Tuning a nanobody against a Bifidobacterium tail assembly chaperone

Target sequence: MTAKKNDTETPKKEFPETFGQLVEEYPELKGLPELVPARDFNAEQSADFTVLLTLLDTQMPGLDAKDDPMDAALLVARVVSISNDFYKGLAKDEKAYEQWATGRDGNVLFSAFLALSMFYRVELGKSEASRTPTETARSN

Starting nanobody: EVQLVESGGGVVQPGGSLRLSCVASRINFALSWMAWYRQTPGNQRDWLATISFTGSTSYADSVKGRFTVSRDNAKNTVYLQMNSLRPEDTALYYCRDRRTGYWGQGTLVTVSS

Predicted complex (target, then binder):
Amino acid sequence: MTAKKNDTETPKKEFPETFGQLVEEYPELKGLPELVPARDFNAEQSADFTVLLTLLDTQMPGLDAKDDPMDAALLVARVVSISNDFYKGLAKDEKAYEQWATGRDGNVLFSAFLALSMFYRVELGKSEASRTPTETARSN
Amino acid sequence: EVQLVESGGGVVQPGGSLRLSCVASRINFALSWMAWYRQTPGNQRDWLATISFTGSTSYADSVKGRFTVSRDNAKNTVYLQMNSLRPEDTALYYCRDRRTGYWGQGTLVTVSS
């Protein structure tokens, strides 16, 4: 079968659950040094991550007007700058992180930071869920 | 290289409902901002709704409260649930990957009494 789209059933895709799987799908993350895991975020890191996700959610809808590539480039730059500050602060070896982030195409860094941000969003959600006891729904 | 395929269009009576689907390939769908647009003959495409990679949504005033955009990352699919349909909703409906600018071919929705 050489069809561009598989004619057979395509398995459901899951977002990567481990960092290794994340790098396999998003090779722009290759060589990223160890970061503080979501379960170990202090309160400031959790709050800063909320700000980062809010930036992503609120700024990207404004890109619908494709007529201005400068606006798109400026948004990429803003997202990369804020993401880099956040993830640099998570790096256990800050010097190694700076080396990984240096000399990279801005769009490659943008893609890398989106993948990291989604990964951490999922991981932080799992950490939060493990703290909340499961209750019988009030309608049960 | 990006491919977007809309489906689920058809003919429906005023007040009815319809669910559109858009299956995406060759993009990082989980990290995408997907949007729905519509176009009537002789007019430009109008933005309707956007869904971010985290699932946050926004809507044009003309459809707010009647249309709901959603996504299923496991299926690389974005949906548009259209309720309380009116004749003015008759159009060709497109999905778009907002970062790359690629469009689907569209699916026709006709709302006729």

The site on the chaperone is mostly helical. It has a hydrophobic patch formed by F15, Y26, L56, F110, L114, A115 and M118, with R121 nearby, and a stretch running from D57 through M60 and P61 to D64. In the starting nanobody, numbered sequentially along the chain, CDR1 lies on the patch, CDR2 reaches D57, and CDR3 and the framework meet D64.

All structures and effects here are computed predictions, evaluated at the interface, with nothing measured. Each round mutates the nanobody and compares it with the template, meaning the best design so far.

Round 1 tries R99L in CDR3, and the modelled interface deteriorates, so the template stays. The arginine rests against target F110. Leucine might seem a natural partner for an aromatic ring, but the variant has no reliably predicted pose, so its contacts cannot explain the loss.

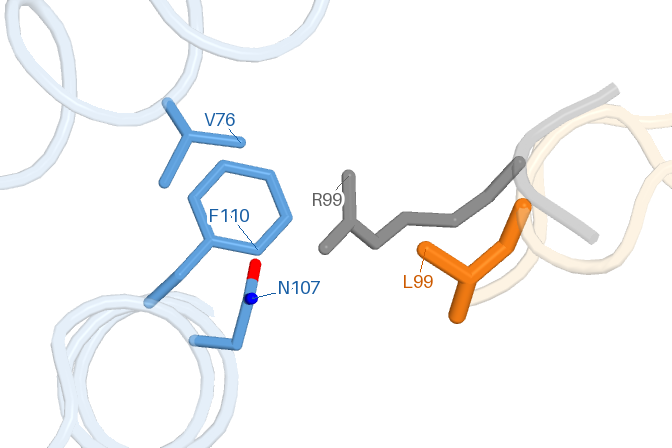
R99L overlaid on the template's pose near target V76, N107 and F110, with the old side chain gray, the new one orange and target residues blue. In every panel, a dashed line is a polar contact in that particular model; the discussion ignores those that don't recur across predictions.

Round 2 combines T54I + S56G in CDR2 with R98S in CDR3. Computed binding goes up, and this becomes the template. Isoleucine gives up threonine's hydrogen bonds to target D57 and R121, but still packs against both and adds target L53. G56 bonds to D57 through its backbone. S98 replaces arginine's salt bridge to target D64 with a hydrogen bond, while nanobody T50 also bonds to D64 and S58 settles on target P61. The smaller side chains may allow a closer fit, though this round cannot apportion the credit.

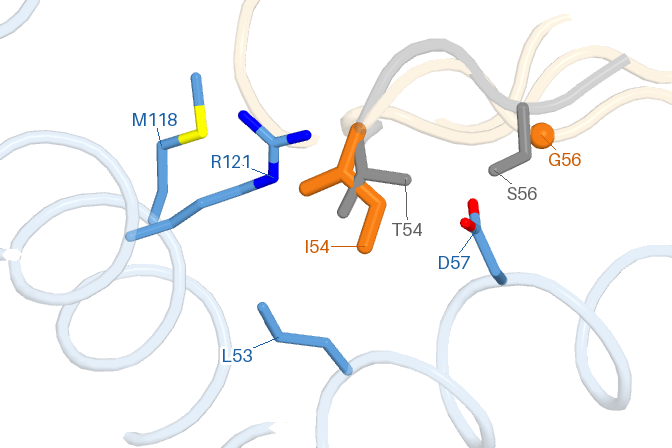
T54I and S56G with target L53, D57, M118 and R121.

Round 3, I27L in CDR1, leaves predicted binding essentially unchanged and is not kept. Isoleucine only grazes target E25, and leucine makes no consistent contact. Neighbouring N28 gains a hydrogen bond to target Y26, with no evident benefit.

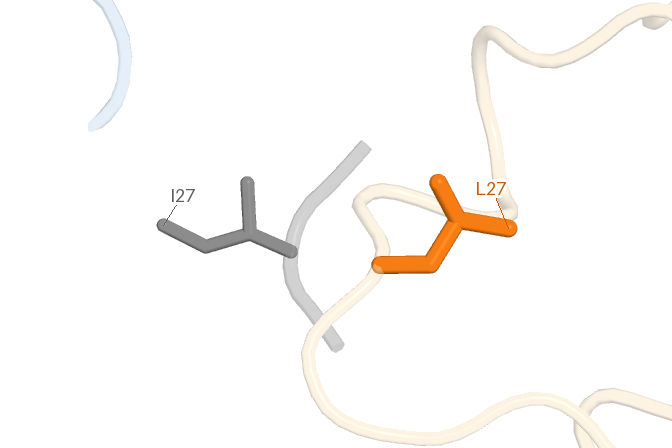
I27L, with no target residue close enough to be drawn.

In round 4, R99Y is predicted to bind much more weakly and is dropped. In this template the arginine just brushes target F110 and L114, yet with tyrosine the pose becomes uncertain, as it does with leucine. Arginine's charge or flexibility may matter in a way its contacts do not reveal.

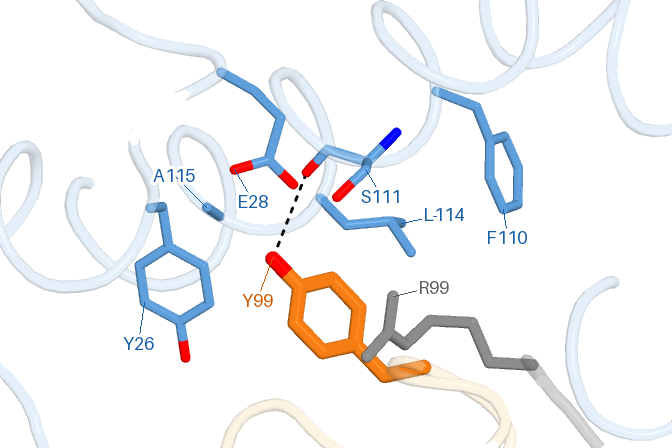
R99Y with target residues including Y26, F110, S111 and L114.

Round 5 brings I27V in CDR1 and R96K + R99S in CDR3, and computed binding falls sharply. Nanobody R96 forms salt bridges with target D64 and D67. Lysine keeps the charge but lacks the broad guanidinium group that may help span both. With no dependable pose, and R99 replaced as well, no single mutation can be blamed. None is carried forward.

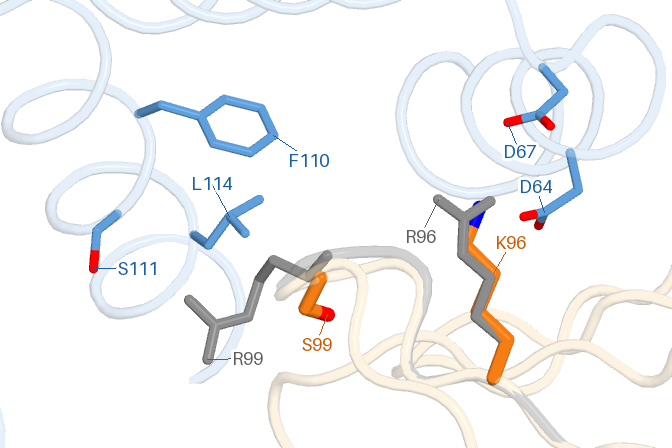
R96K and R99S overlaid on the template's pose near target D64, D67, F110 and L114.

With S58L in CDR2, round 6 improves the modelled interface and supplies a new template. Both residues lie on target P61, but leucine offers the proline ring more nonpolar surface, a plausible source of the gain. Nearby, nanobody S52 now packs on P61 and T50 on D64, while W33 leaves target L56 and L114 for F110.

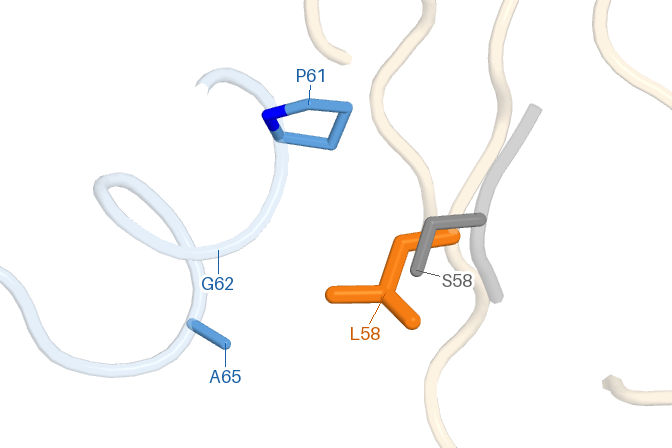
S58L with target P61, G62 and A65.

Round 7 tests L31F in CDR1, which is predicted to weaken binding and is set aside. Leucine sits against target Y26, L114 and A115. Phenylalanine keeps Y26 and A115 and reaches F15 and M118, but loses L114, which nanobody W33 picks up. The ring may be too bulky to seat well here, despite its wider reach.

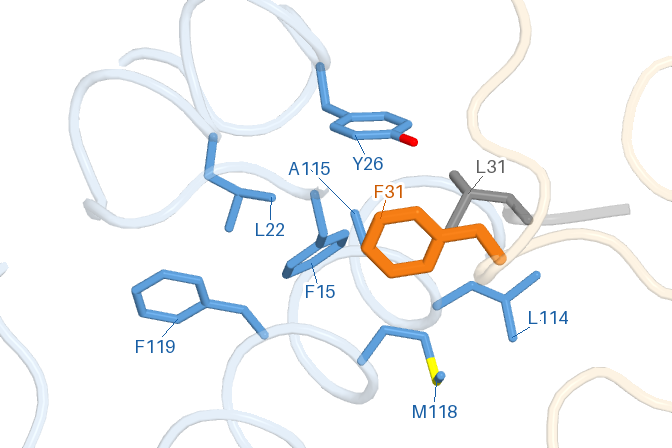
L31F with target residues including F15, Y26, L114, A115 and M118.

Computed binding goes down in round 8 with F53W in CDR2, so the template is unchanged. Phenylalanine packs on target L56, L114 and M118, whereas tryptophan loses L114 and the pose shifts. Nanobody N28, L31 and W33 lose their respective contacts with target Y26, A115 and F110. The larger ring seems to push the nanobody off the hydrophobic patch.

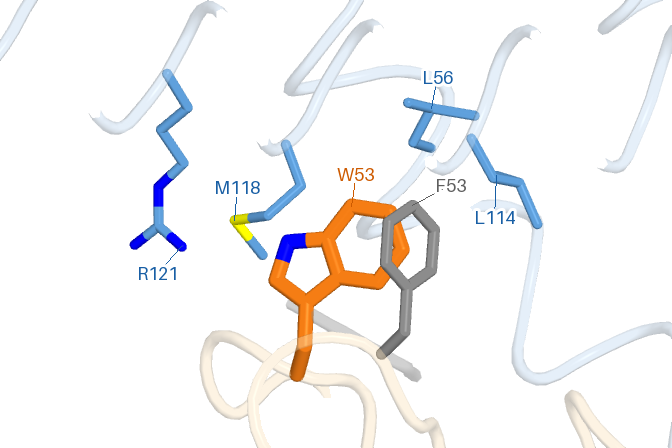
F53W with target L56, L114, M118 and R121.

Round 9 tries F53L, which is predicted to bind more tightly and becomes the template. Of phenylalanine's three partners on the target, leucine keeps only M118 in this model, so added contact does not explain the gain. Taken with the tryptophan result, it suggests that a smaller hydrophobic side chain fits this space more comfortably.

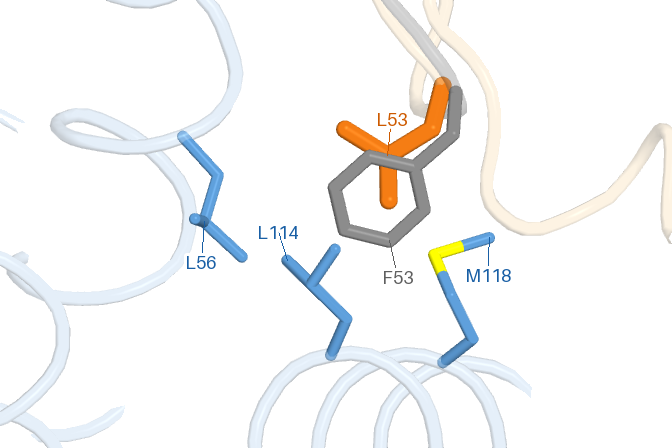
F53L with target L56, L114 and M118.

Round 10 restores three starting residues in CDR2 with L53F + I54T + L58S, and the modelled interface deteriorates badly. F53 regains target L56 and L114. T54 recovers its hydrogen bonds to D57 and R121 but loses target L53. S58 hardly reaches P61, and nanobody S52 stops packing on D57. The loss agrees with the separate results at positions 53 and 58, so the part played by threonine is unclear. The template stays.

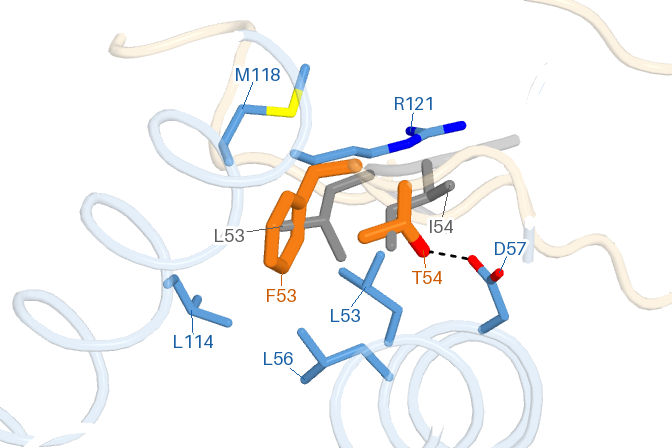
I54T and L53F with target L53, L56, D57, L114, M118 and R121.

In round 11, I54Y is predicted to weaken binding greatly and is discarded. Tyrosine keeps isoleucine's contacts with target L53, D57 and R121 and adds L56 and M118. The contacts alone do not account for the drop, though a large, rigid ring may crowd a spot that suits a compact side chain.

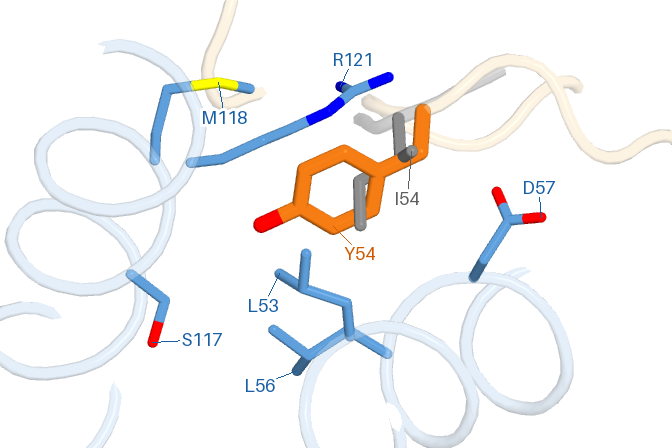
I54Y with target residues including L53, L56, D57, M118 and R121.

Round 12 makes the single reversal S98R, and computed binding goes down steeply, so serine stays. Serine hydrogen-bonds to target D64. Arginine does not recover its original salt bridge, and instead lies against target L63 in a shifted pose. Nanobody W33 returns to target L56 and L114, while T50 loses its packing on P61 and D64, and S52 on P61. In this template, a small residue at 98 appears to let CDR2 sit snugly against the target.

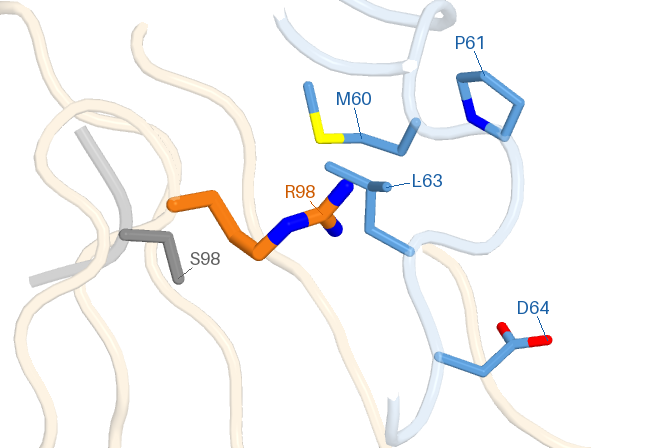
S98R with target M60, P61, L63 and D64.

The round 13 variant, L53F + L58S + S98R, is predicted to bind far more weakly and is not kept. It replaces the residues touching target M118, P61 and D64, and no trustworthy pose emerges. Each mutation goes against an earlier single-position result, but their shares cannot be separated here.

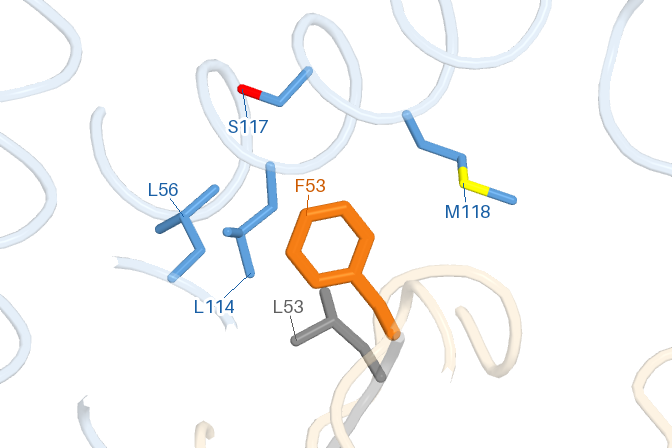
L53F with target L56, L114, S117 and M118.

Round 14 introduces L31I. The modelled interface improves, making this the template. Isoleucine holds on to target Y26, L114 and A115 and drops the contact with M118 that leucine makes in the preceding template. The contacts offer no clear reason for the gain, but a side chain branched closer to the backbone may fit the patch better than leucine or phenylalanine.

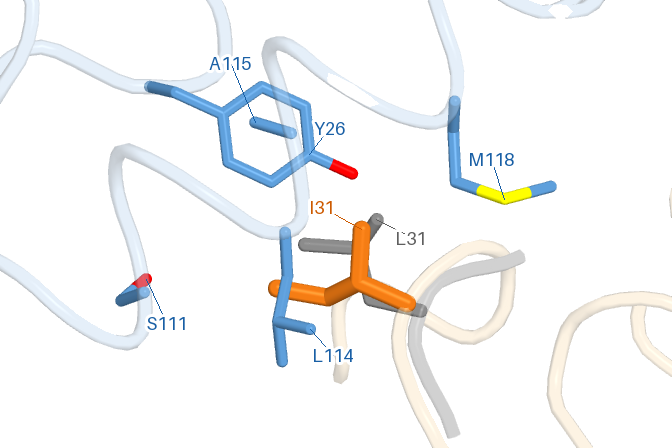
L31I with target Y26, S111, L114, A115 and M118.

For round 15 the mutations are S52R + G55R + G56N, all in CDR2, and computed binding drops heavily, leaving the template as it is. In the template, S52 and the backbone of G56 hydrogen-bond to target D57, with G55 just alongside. Arginines near an aspartate look attractive, but the variant cannot be placed with confidence. The turn may lack room for larger residues or need glycine's backbone freedom, and the three mutations are not tested apart.

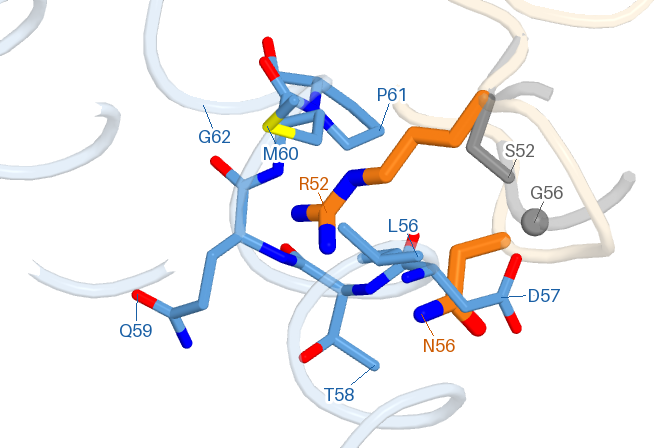
S52R and G56N overlaid on the template's pose near target L56, D57, M60 and P61.

The best design overall is the one from round 14, carrying L31I + F53L + T54I + S56G + S58L + R98S. It is predicted to bind much more tightly than the starting nanobody, and its interface is modelled with confidence.

Final nanobody: EVQLVESGGGVVQPGGSLRLSCVASRINFAISWMAWYRQTPGNQRDWLATISLIGGTLYADSVKGRFTVSRDNAKNTVYLQMNSLRPEDTALYYCRDSRTGYWGQGTLVTVSS

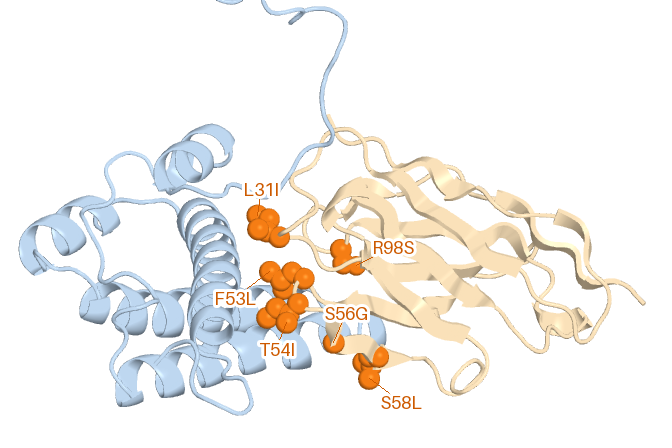
The final complex, with the target pale blue, the nanobody pale orange and side chains that differ from the start as orange spheres.

For this target, the predictions favor medium-sized aliphatic side chains on the nonpolar surfaces. Nanobody I31 covers target Y26, L114 and A115, and L53 lies on target L56, L114 and M118 in the final model. I54 meets target L53, D57 and R121, though its benefit is never isolated from threonine's, and L58 covers target P61. The unchanged nanobody residues N28, A30, W33 and W47 complete the packing, with W33 on target M60 and F110.

At the target's aspartates, the models mostly favor small hydrogen-bonding partners: S52 and the G56 backbone for D57, and T50 and S98 for D64, alongside a salt bridge from R96. R99 is worth keeping despite its slight contact, since every variant replacing it loses a reliable pose. The changes to avoid are aromatic rings at nanobody positions 31, 53 and 54, arginine at 98 and, more tentatively, added bulk across 52, 55 and 56. Touching more target residues or adding an opposite charge does not by itself raise predicted binding here.